# Fitting a helical minibinder to a phosphotyrosine protein phosphatase

A phenylalanine set in a loop was the landmark of this site on the phosphotyrosine protein phosphatase from Microbacterium. Beside it lay a nonpolar patch bordered by charged residues. No experiments were involved: all structures and binding outcomes described here were computed predictions.

Target sequence: MPPLHVLFVCSRNRLRSPTAEAVFRDWPGIEVASVGLKPDAEEVATPEDIAWADLILVMEPTHKRELSRRFVPQLRDTRVVVLGIPNDYGFMDADLVERLRRVVPRHLP

Starting binder, 66 residues: MPRRRRFLANRLNTPRDQLRYRYIRIGLQIADRFLALRRAGLFGPEYQAVRREYNAFQQEYYRLYD

Modelled complex:
Amino acid sequence: MPPLHVLFVCSRNRLRSPTAEAVFRDWPGIEVASVGLKPDAEEVATPEDIAWADLILVMEPTHKRELSRRFVPQLRDTRVVVLGIPNDYGFMDADLVERLRRVVPRHLP
Amino acid sequence: MPRRRRFLANRLNTPRDQLRYRYIRIGLQIADRFLALRRAGLFGPEYQAVRREYNAFQQEYYRLYD
């Protein structure tokens, strides 16, 4: 059975989205990755990243708007969920980990 | 090579990529120790030691972006 491809998105792929990727790396039935939308992101989002995803989980509403503006052909059928996680956390913040474990699982198989 | 491998587990072909993934994995372990101590109501010396470990490790992670 092929896994569901889940892509986590934030601005710079340094704090929030890599934490999310790490927390859910071993979730059964999915394959995870993370990217950022800014040009200085660790992994900068490409059309191929967006096309790879079956489900996209973004941290803030502005991320969904930016994806929708930049990646129209790749997003035609792809579900994009806004998690509502502000840019208030340091690297692997325990409060961030706890929040991700609370809000992400209901979107996963 | 499919781009899938580059994005998914990112087969970690450079020392920096390997180090970043190590920091991410260890960081999660430290976060889980924080959460366990909080659930137990243990905010004394062990909690402070974990906080110091987290702060030192966080600084190592941030150096990847200097």

In the starting model, aromatic residues on the binder's second helix gathered around that phenylalanine, target F91. The first helix ran from target E42 across M92 to A94 and V97, while the binder's N-terminal loop lay near target D49 and W52. Each variant was made from, and compared with, the best design so far, called the working design. All mutations were in the binder.

## The helices around the phenylalanine loop

R51E, in the second helix, was predicted to be beneficial, and the variant became the working design. Neither arginine nor glutamate made a steady contact with the target. Elsewhere, binder A31 gained packing against target V97, and binder Q58 met target F91 as binder I24 drew away from it. These indirect changes did not clearly explain why reversing the charge helped.

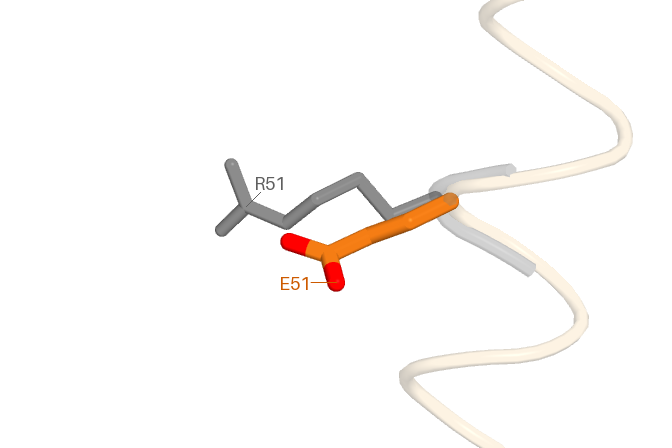
R51E is shown with the old side chain in gray and the new one in orange; target residues, blue in the close-ups, were too distant to be drawn. Throughout, dashed lines are the polar contacts of just the one model drawn; the text follows the consensus of the predictions, so the two can differ.

The variant combining A31L and L35Q in the first helix was expected to be a much weaker binder. The larger L31 kept the alanine's contacts with target A94 and V97 and added M92. However, L35 had rested on target A94, V97 and E98, whereas the polar Q35 only grazed A94. The salt bridge from binder R38 to target D95 also disappeared. Crowding at position 31 and lost nonpolar packing at 35 were both plausible causes.

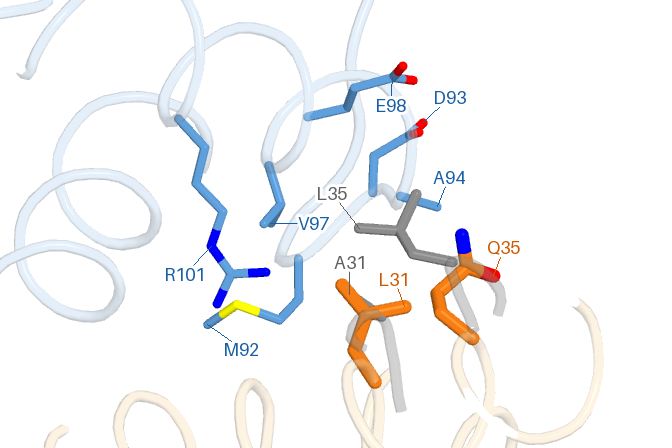
A31L and L35Q are shown beside target M92, A94, V97 and E98.

Y65F, at the end of the second helix, was predicted to be very harmful. The tyrosine had lain against target R14 and E42 and formed a hydrogen bond with E42. Phenylalanine, which lacks the hydroxyl, merely brushed R14. This suggested that the hydroxyl both supplied a polar contact and held the ring in place.

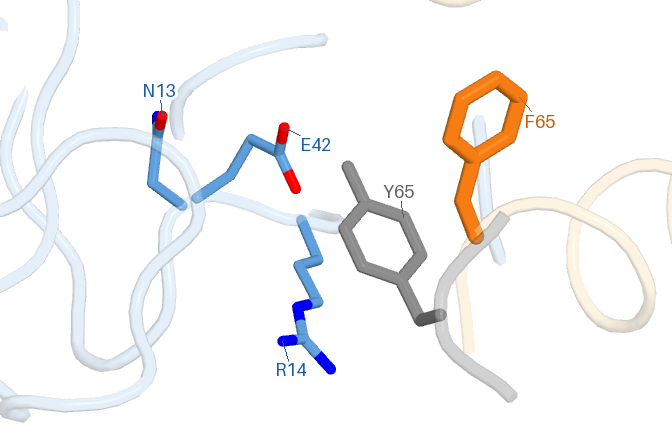
Y65F is shown with target N13, R14 and E42.

Introducing G27F in the first helix was predicted to be strongly deleterious. The glycine had made only faint contact with target F91 and M92, and the new ring packed against both. Farther along the helix, however, binder R20 lost its hydrogen bond to the backbone of target N13 and its packing on E42. A bulky group where the proteins approached closely may have disturbed the seating of the helix.

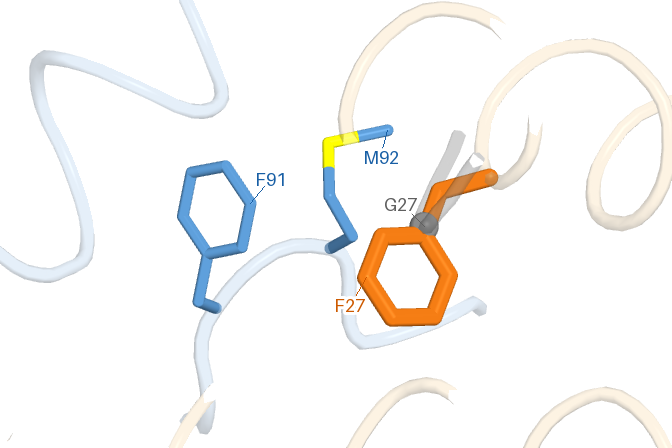
G27F is shown next to target F91 and M92.

## The N-terminal loop and the neighboring helices

A variant carrying R6Q and R11L in the loop and A31Y in the first helix was expected to be a far weaker binder. Previously, R6 had lacked a steady partner, R11 had formed a salt bridge with target E43, and A31 had fitted against target A94 and V97. The variant could not be placed reliably on the target, so its contacts were unknown. Tyrosine may have been too large for position 31, but removing the R11 charge could also have mattered.

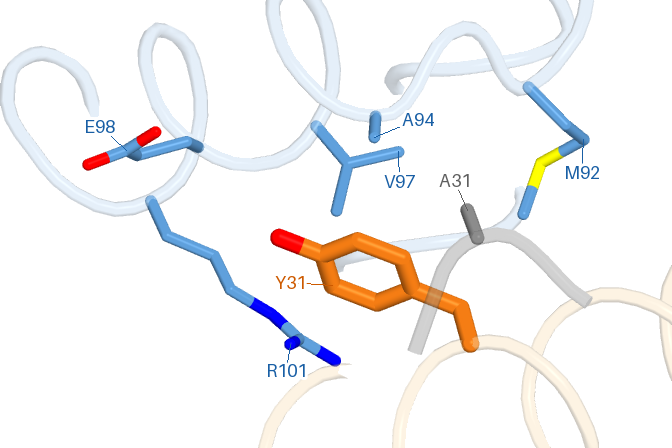
A31Y is shown with target M92, A94, V97, E98 and R101.

Together, F7V in the loop and Q58A in the second helix were predicted to be helpful, and both joined R51E in the working design. F7 had skimmed target E21, A33, S34 and D49, while V7 lightly touched E31. A58 packed against target F91, as the glutamine had. Alanine favors helices and may have offered the ring a compact nonpolar neighbor, but neither mutation was tested alone.

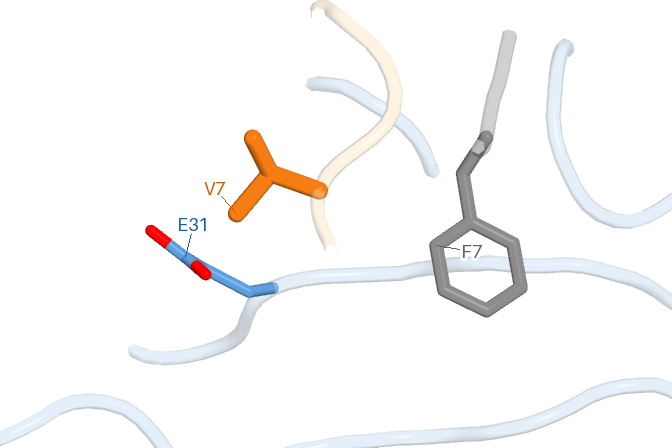
F7V is shown near target E31, with the old binder laid onto the new pose.

R20L, in the first helix, was predicted to be deleterious. Arginine had formed a hydrogen bond to the backbone of target N13 and a salt bridge with E42. Leucine still leaned on E42 but could make neither polar interaction, and the binder shifted its pose. New packing around target F91, M92 and D93 apparently did not compensate.

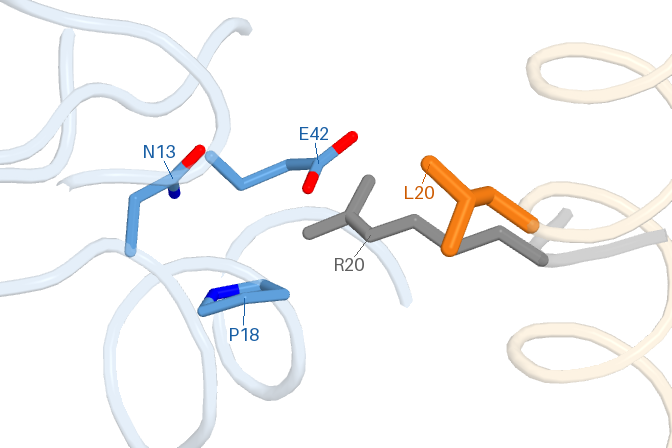
R20L is shown with target N13, P18 and E42.

The loop mutation R4P was predicted to be neutral and was not kept. Arginine had no lasting target contact in the working design, and proline only grazed target E48 and W52. Exchanging a flexible, charged residue for a rigid one seemed to matter little at this fringe.

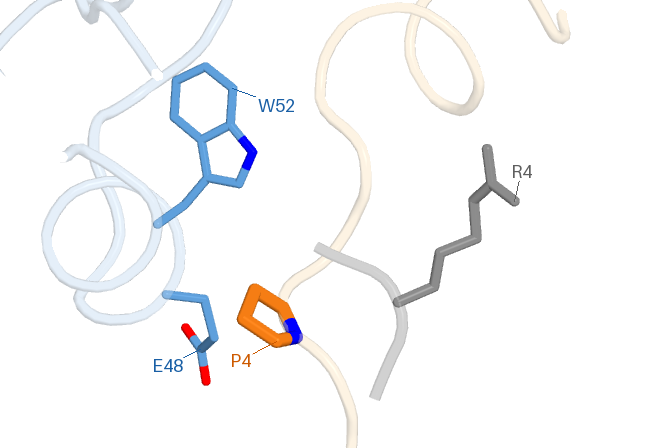
R4P is shown near target E48 and W52, with the old binder laid onto the new pose.

## The middle of the first helix

With I24F, the design was expected to be about as strong a binder as before, so isoleucine stayed. I24 had sat loosely near target P18, A22, F91 and M92, whereas the larger ring packed against P18, E21, A22 and F91. Polar contacts were traded as well: binder R16 gained a salt bridge to target E43 while binder R11 lost one, and binder R20 lost its backbone partner, target N13. The gains and losses may have cancelled.

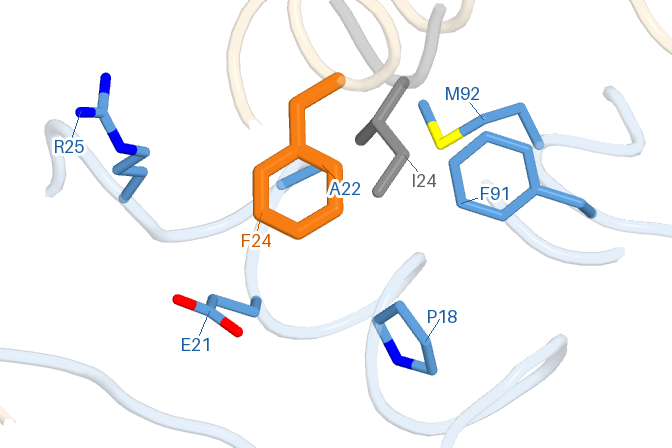
I24F is shown among target P18, E21, A22, F91 and M92.

I24M, at the same position, was predicted to be neutral and was not adopted. The flexible methionine reached the same target residues as phenylalanine had, and the hydrogen bond from binder R20 to the target N13 backbone was again lost. Filling this space more fully did not in itself appear sufficient.

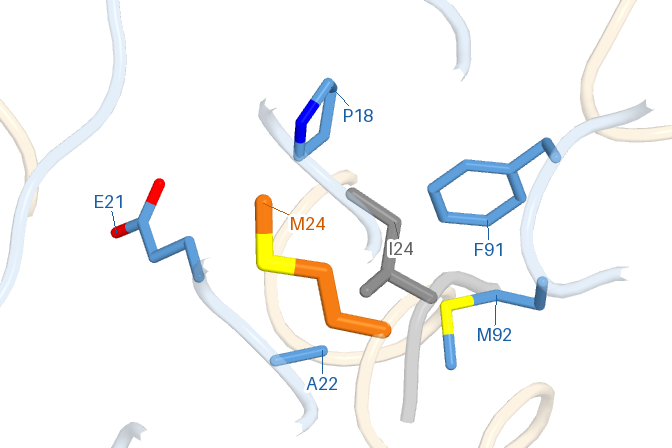
I24M is shown among target P18, E21, A22, F91 and M92.

## The charged borders of the site

Y65F, now made in the working design containing V7 and A58, was predicted to be harmful. The hydrogen bond and packing with target E42 again gave way to a glancing contact with R14 alone. The penalty was less severe than before, but its appearance in both backgrounds supported a role for the hydroxyl.

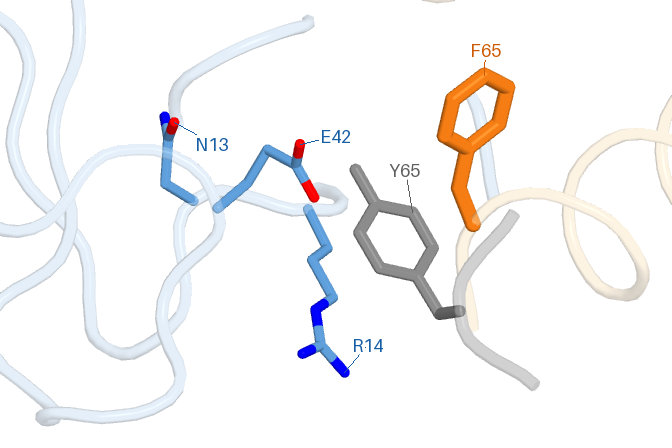
Y65F is shown beside target N13, R14 and E42.

The R16A variant, altered early in the first helix, was expected to be a weaker binder. Arginine had formed a salt bridge with target E42, and the short, uncharged alanine found no steady partner. Binder R20 lost its own salt bridge to E42 too, consistent with this acidic loop favoring long, positive side chains.

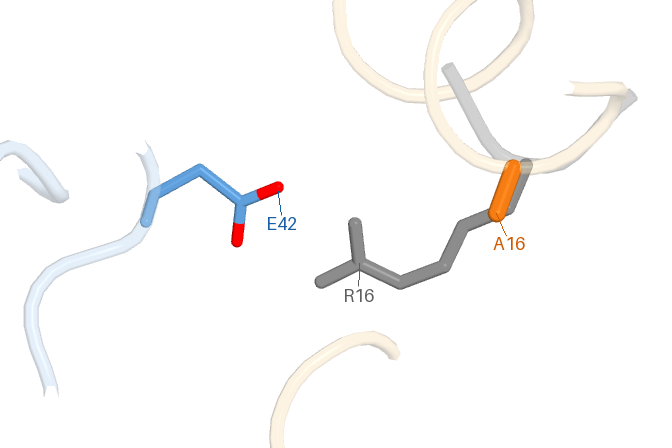
R16A is shown with target E42.

Toward the other end of that helix, L35K was predicted to be highly deleterious. Leucine had packed against target A94 and E98. Lysine gave up that packing and put a positive charge near target R101, without forming a salt bridge to E98. Lost nonpolar contact and charge repulsion probably both contributed.

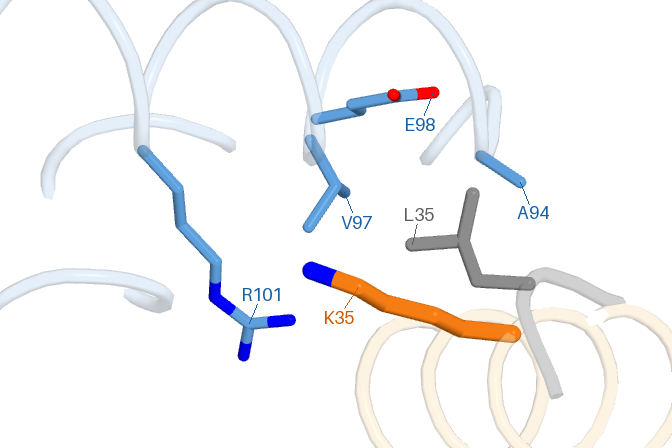
L35K is shown with target A94, V97, E98 and R101.

On its own, the loop mutation R6Q was predicted to be harmless but brought no gain, and it was not retained. In this working design R6 formed salt bridges with target E43 and D49, whereas glutamine only brushed A33. Exposed salt bridges on a flexible loop often contribute little, which may have been the case here. The result also hinted that R11L or A31Y lay behind the earlier triple variant's decline, although the background differed.

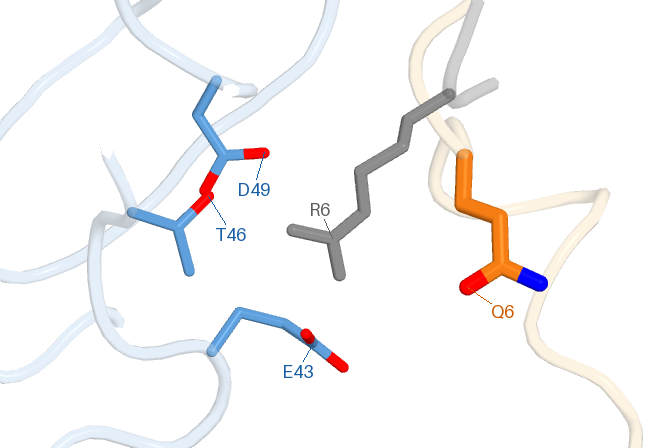
R6Q is shown with target E43, T46 and D49.

Next door, R5S was predicted to be neutral, leaving the working design unchanged. Arginine had scarcely reached target W52, and serine made no steady contact. The salt bridge between binder R6 and target D49 was lost, again at no evident cost.

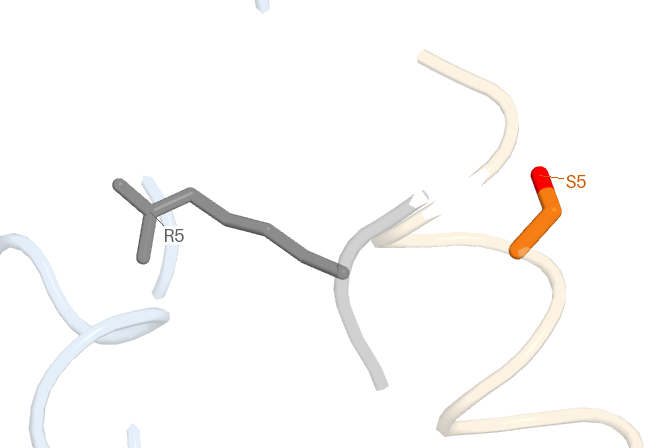
R5S is shown with the old binder laid onto the new pose and no target residue close enough to be drawn.

## Across the face of both helices

Combining D17R and I24F in the first helix with D66L at the C terminus gave a variant expected to be a stronger binder, and it became the working design. D17 had placed a negative charge near target E42, whereas R17 formed a salt bridge with E43. F24 replaced the isoleucine's loose contacts with packing on target P18, T19, F91 and M92. L66 lay against target R14, where the aspartate had made no steady contact.

This time binder R20 kept its hydrogen bond to the target N13 backbone, though it lost its salt bridge to E42. Since I24F alone had been neutral, the gain probably required D17R, D66L or both, perhaps acting together with the ring.

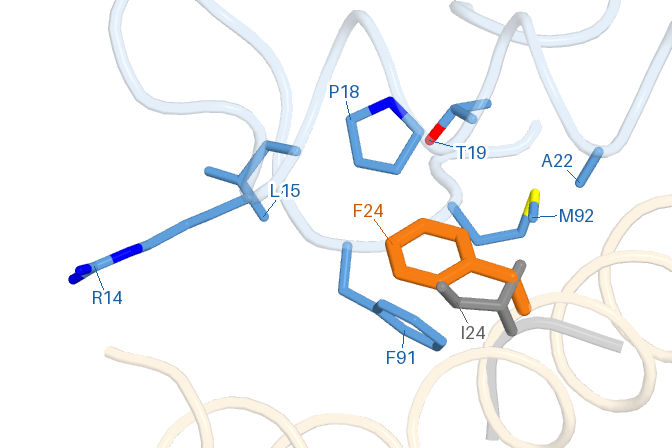
I24F is shown with target R14, L15, P18, T19, A22, F91 and M92.

The first-helix pair R17H and L35Y was predicted to be deleterious. Histidine, shorter and mostly uncharged, reduced the salt bridge with target E43 to a faint contact. Tyrosine only skimmed target E98, where leucine had fitted against A94, V97 and E98. Either loss could have accounted for the result.

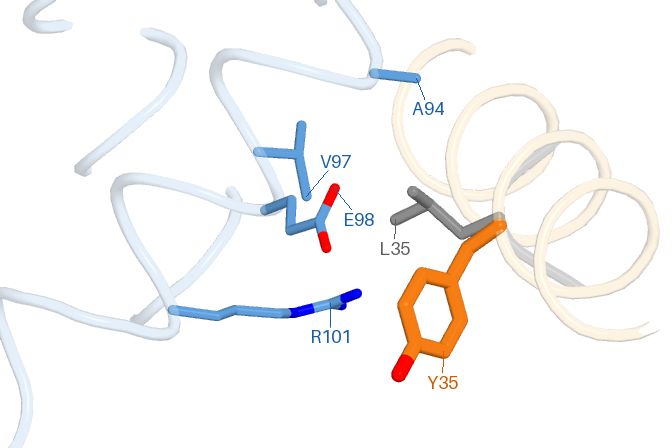
L35Y is shown beside target A94, V97, E98 and R101.

Making Y54N and Y65N together in the second helix was predicted to be harmful. Y54 had packed on target F91 and formed a hydrogen bond to its backbone, while Y65 had made a backbone hydrogen bond with target R14 and rested on E42. Neither asparagine held a steady contact, presumably for lack of reach, and binder Y61 and L66 lost their packing on target R14. The cost could not be divided between the mutations.

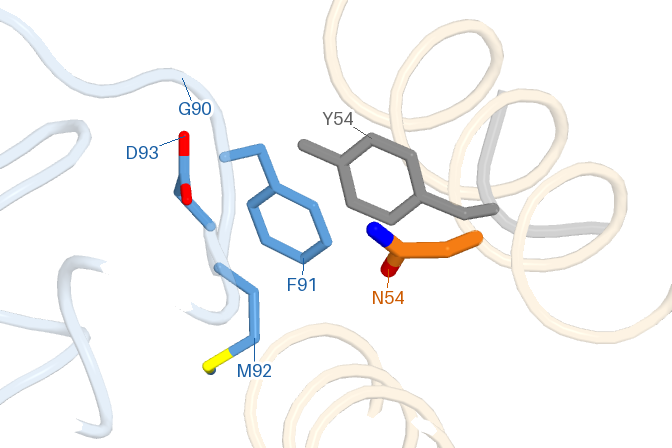
Y54N is shown with target G90, F91, M92 and D93.

## The whole interface

The best design overall carried F7V, D17R, I24F, R51E, Q58A and D66L. It was expected to be a much stronger binder than the starting design, and its interface was modelled with confidence.

Final binder: MPRRRRVLANRLNTPRRQLRYRYFRIGLQIADRFLALRRAGLFGPEYQAVEREYNAFAQEYYRLYL

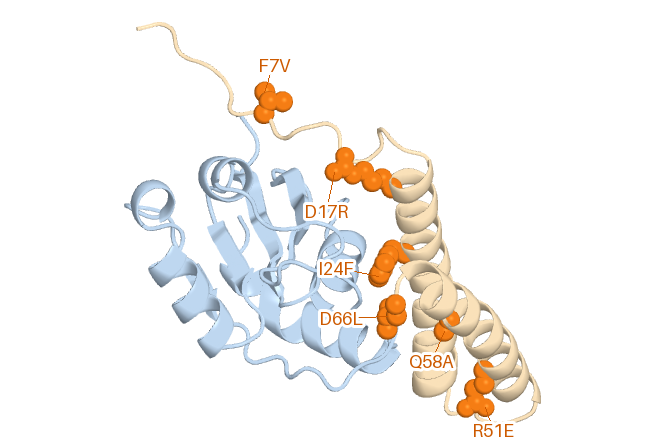
The final complex is shown with the target in pale blue, the binder in pale orange and the side chains that differ from the start as orange spheres.

The predictions favored a nonpolar center, in which binder Y23, F24, Y54, F57, A58, Y61 and Y62 surrounded target F91, although most of these positions were not tested individually. Binder position 24 accepted isoleucine, methionine or phenylalanine, while position 27 strongly favored glycine over phenylalanine. Against target A94 and V97, the preference was for leucine at binder position 35 and, on evidence from combined mutations only, a small residue at 31.

At the acidic loop holding target E42 and E43, the predictions favored arginine at binder positions 16 and 20, probably also at 17, and tyrosine with its hydroxyl at 65. Binder positions 4 to 6 tolerated the substitutions tried singly. The changes to avoid, by these predictions, were bulk where the first helix lay close to the target, positive charge beside target R101, and removal of the side chains that made polar contacts with target N13 and E42.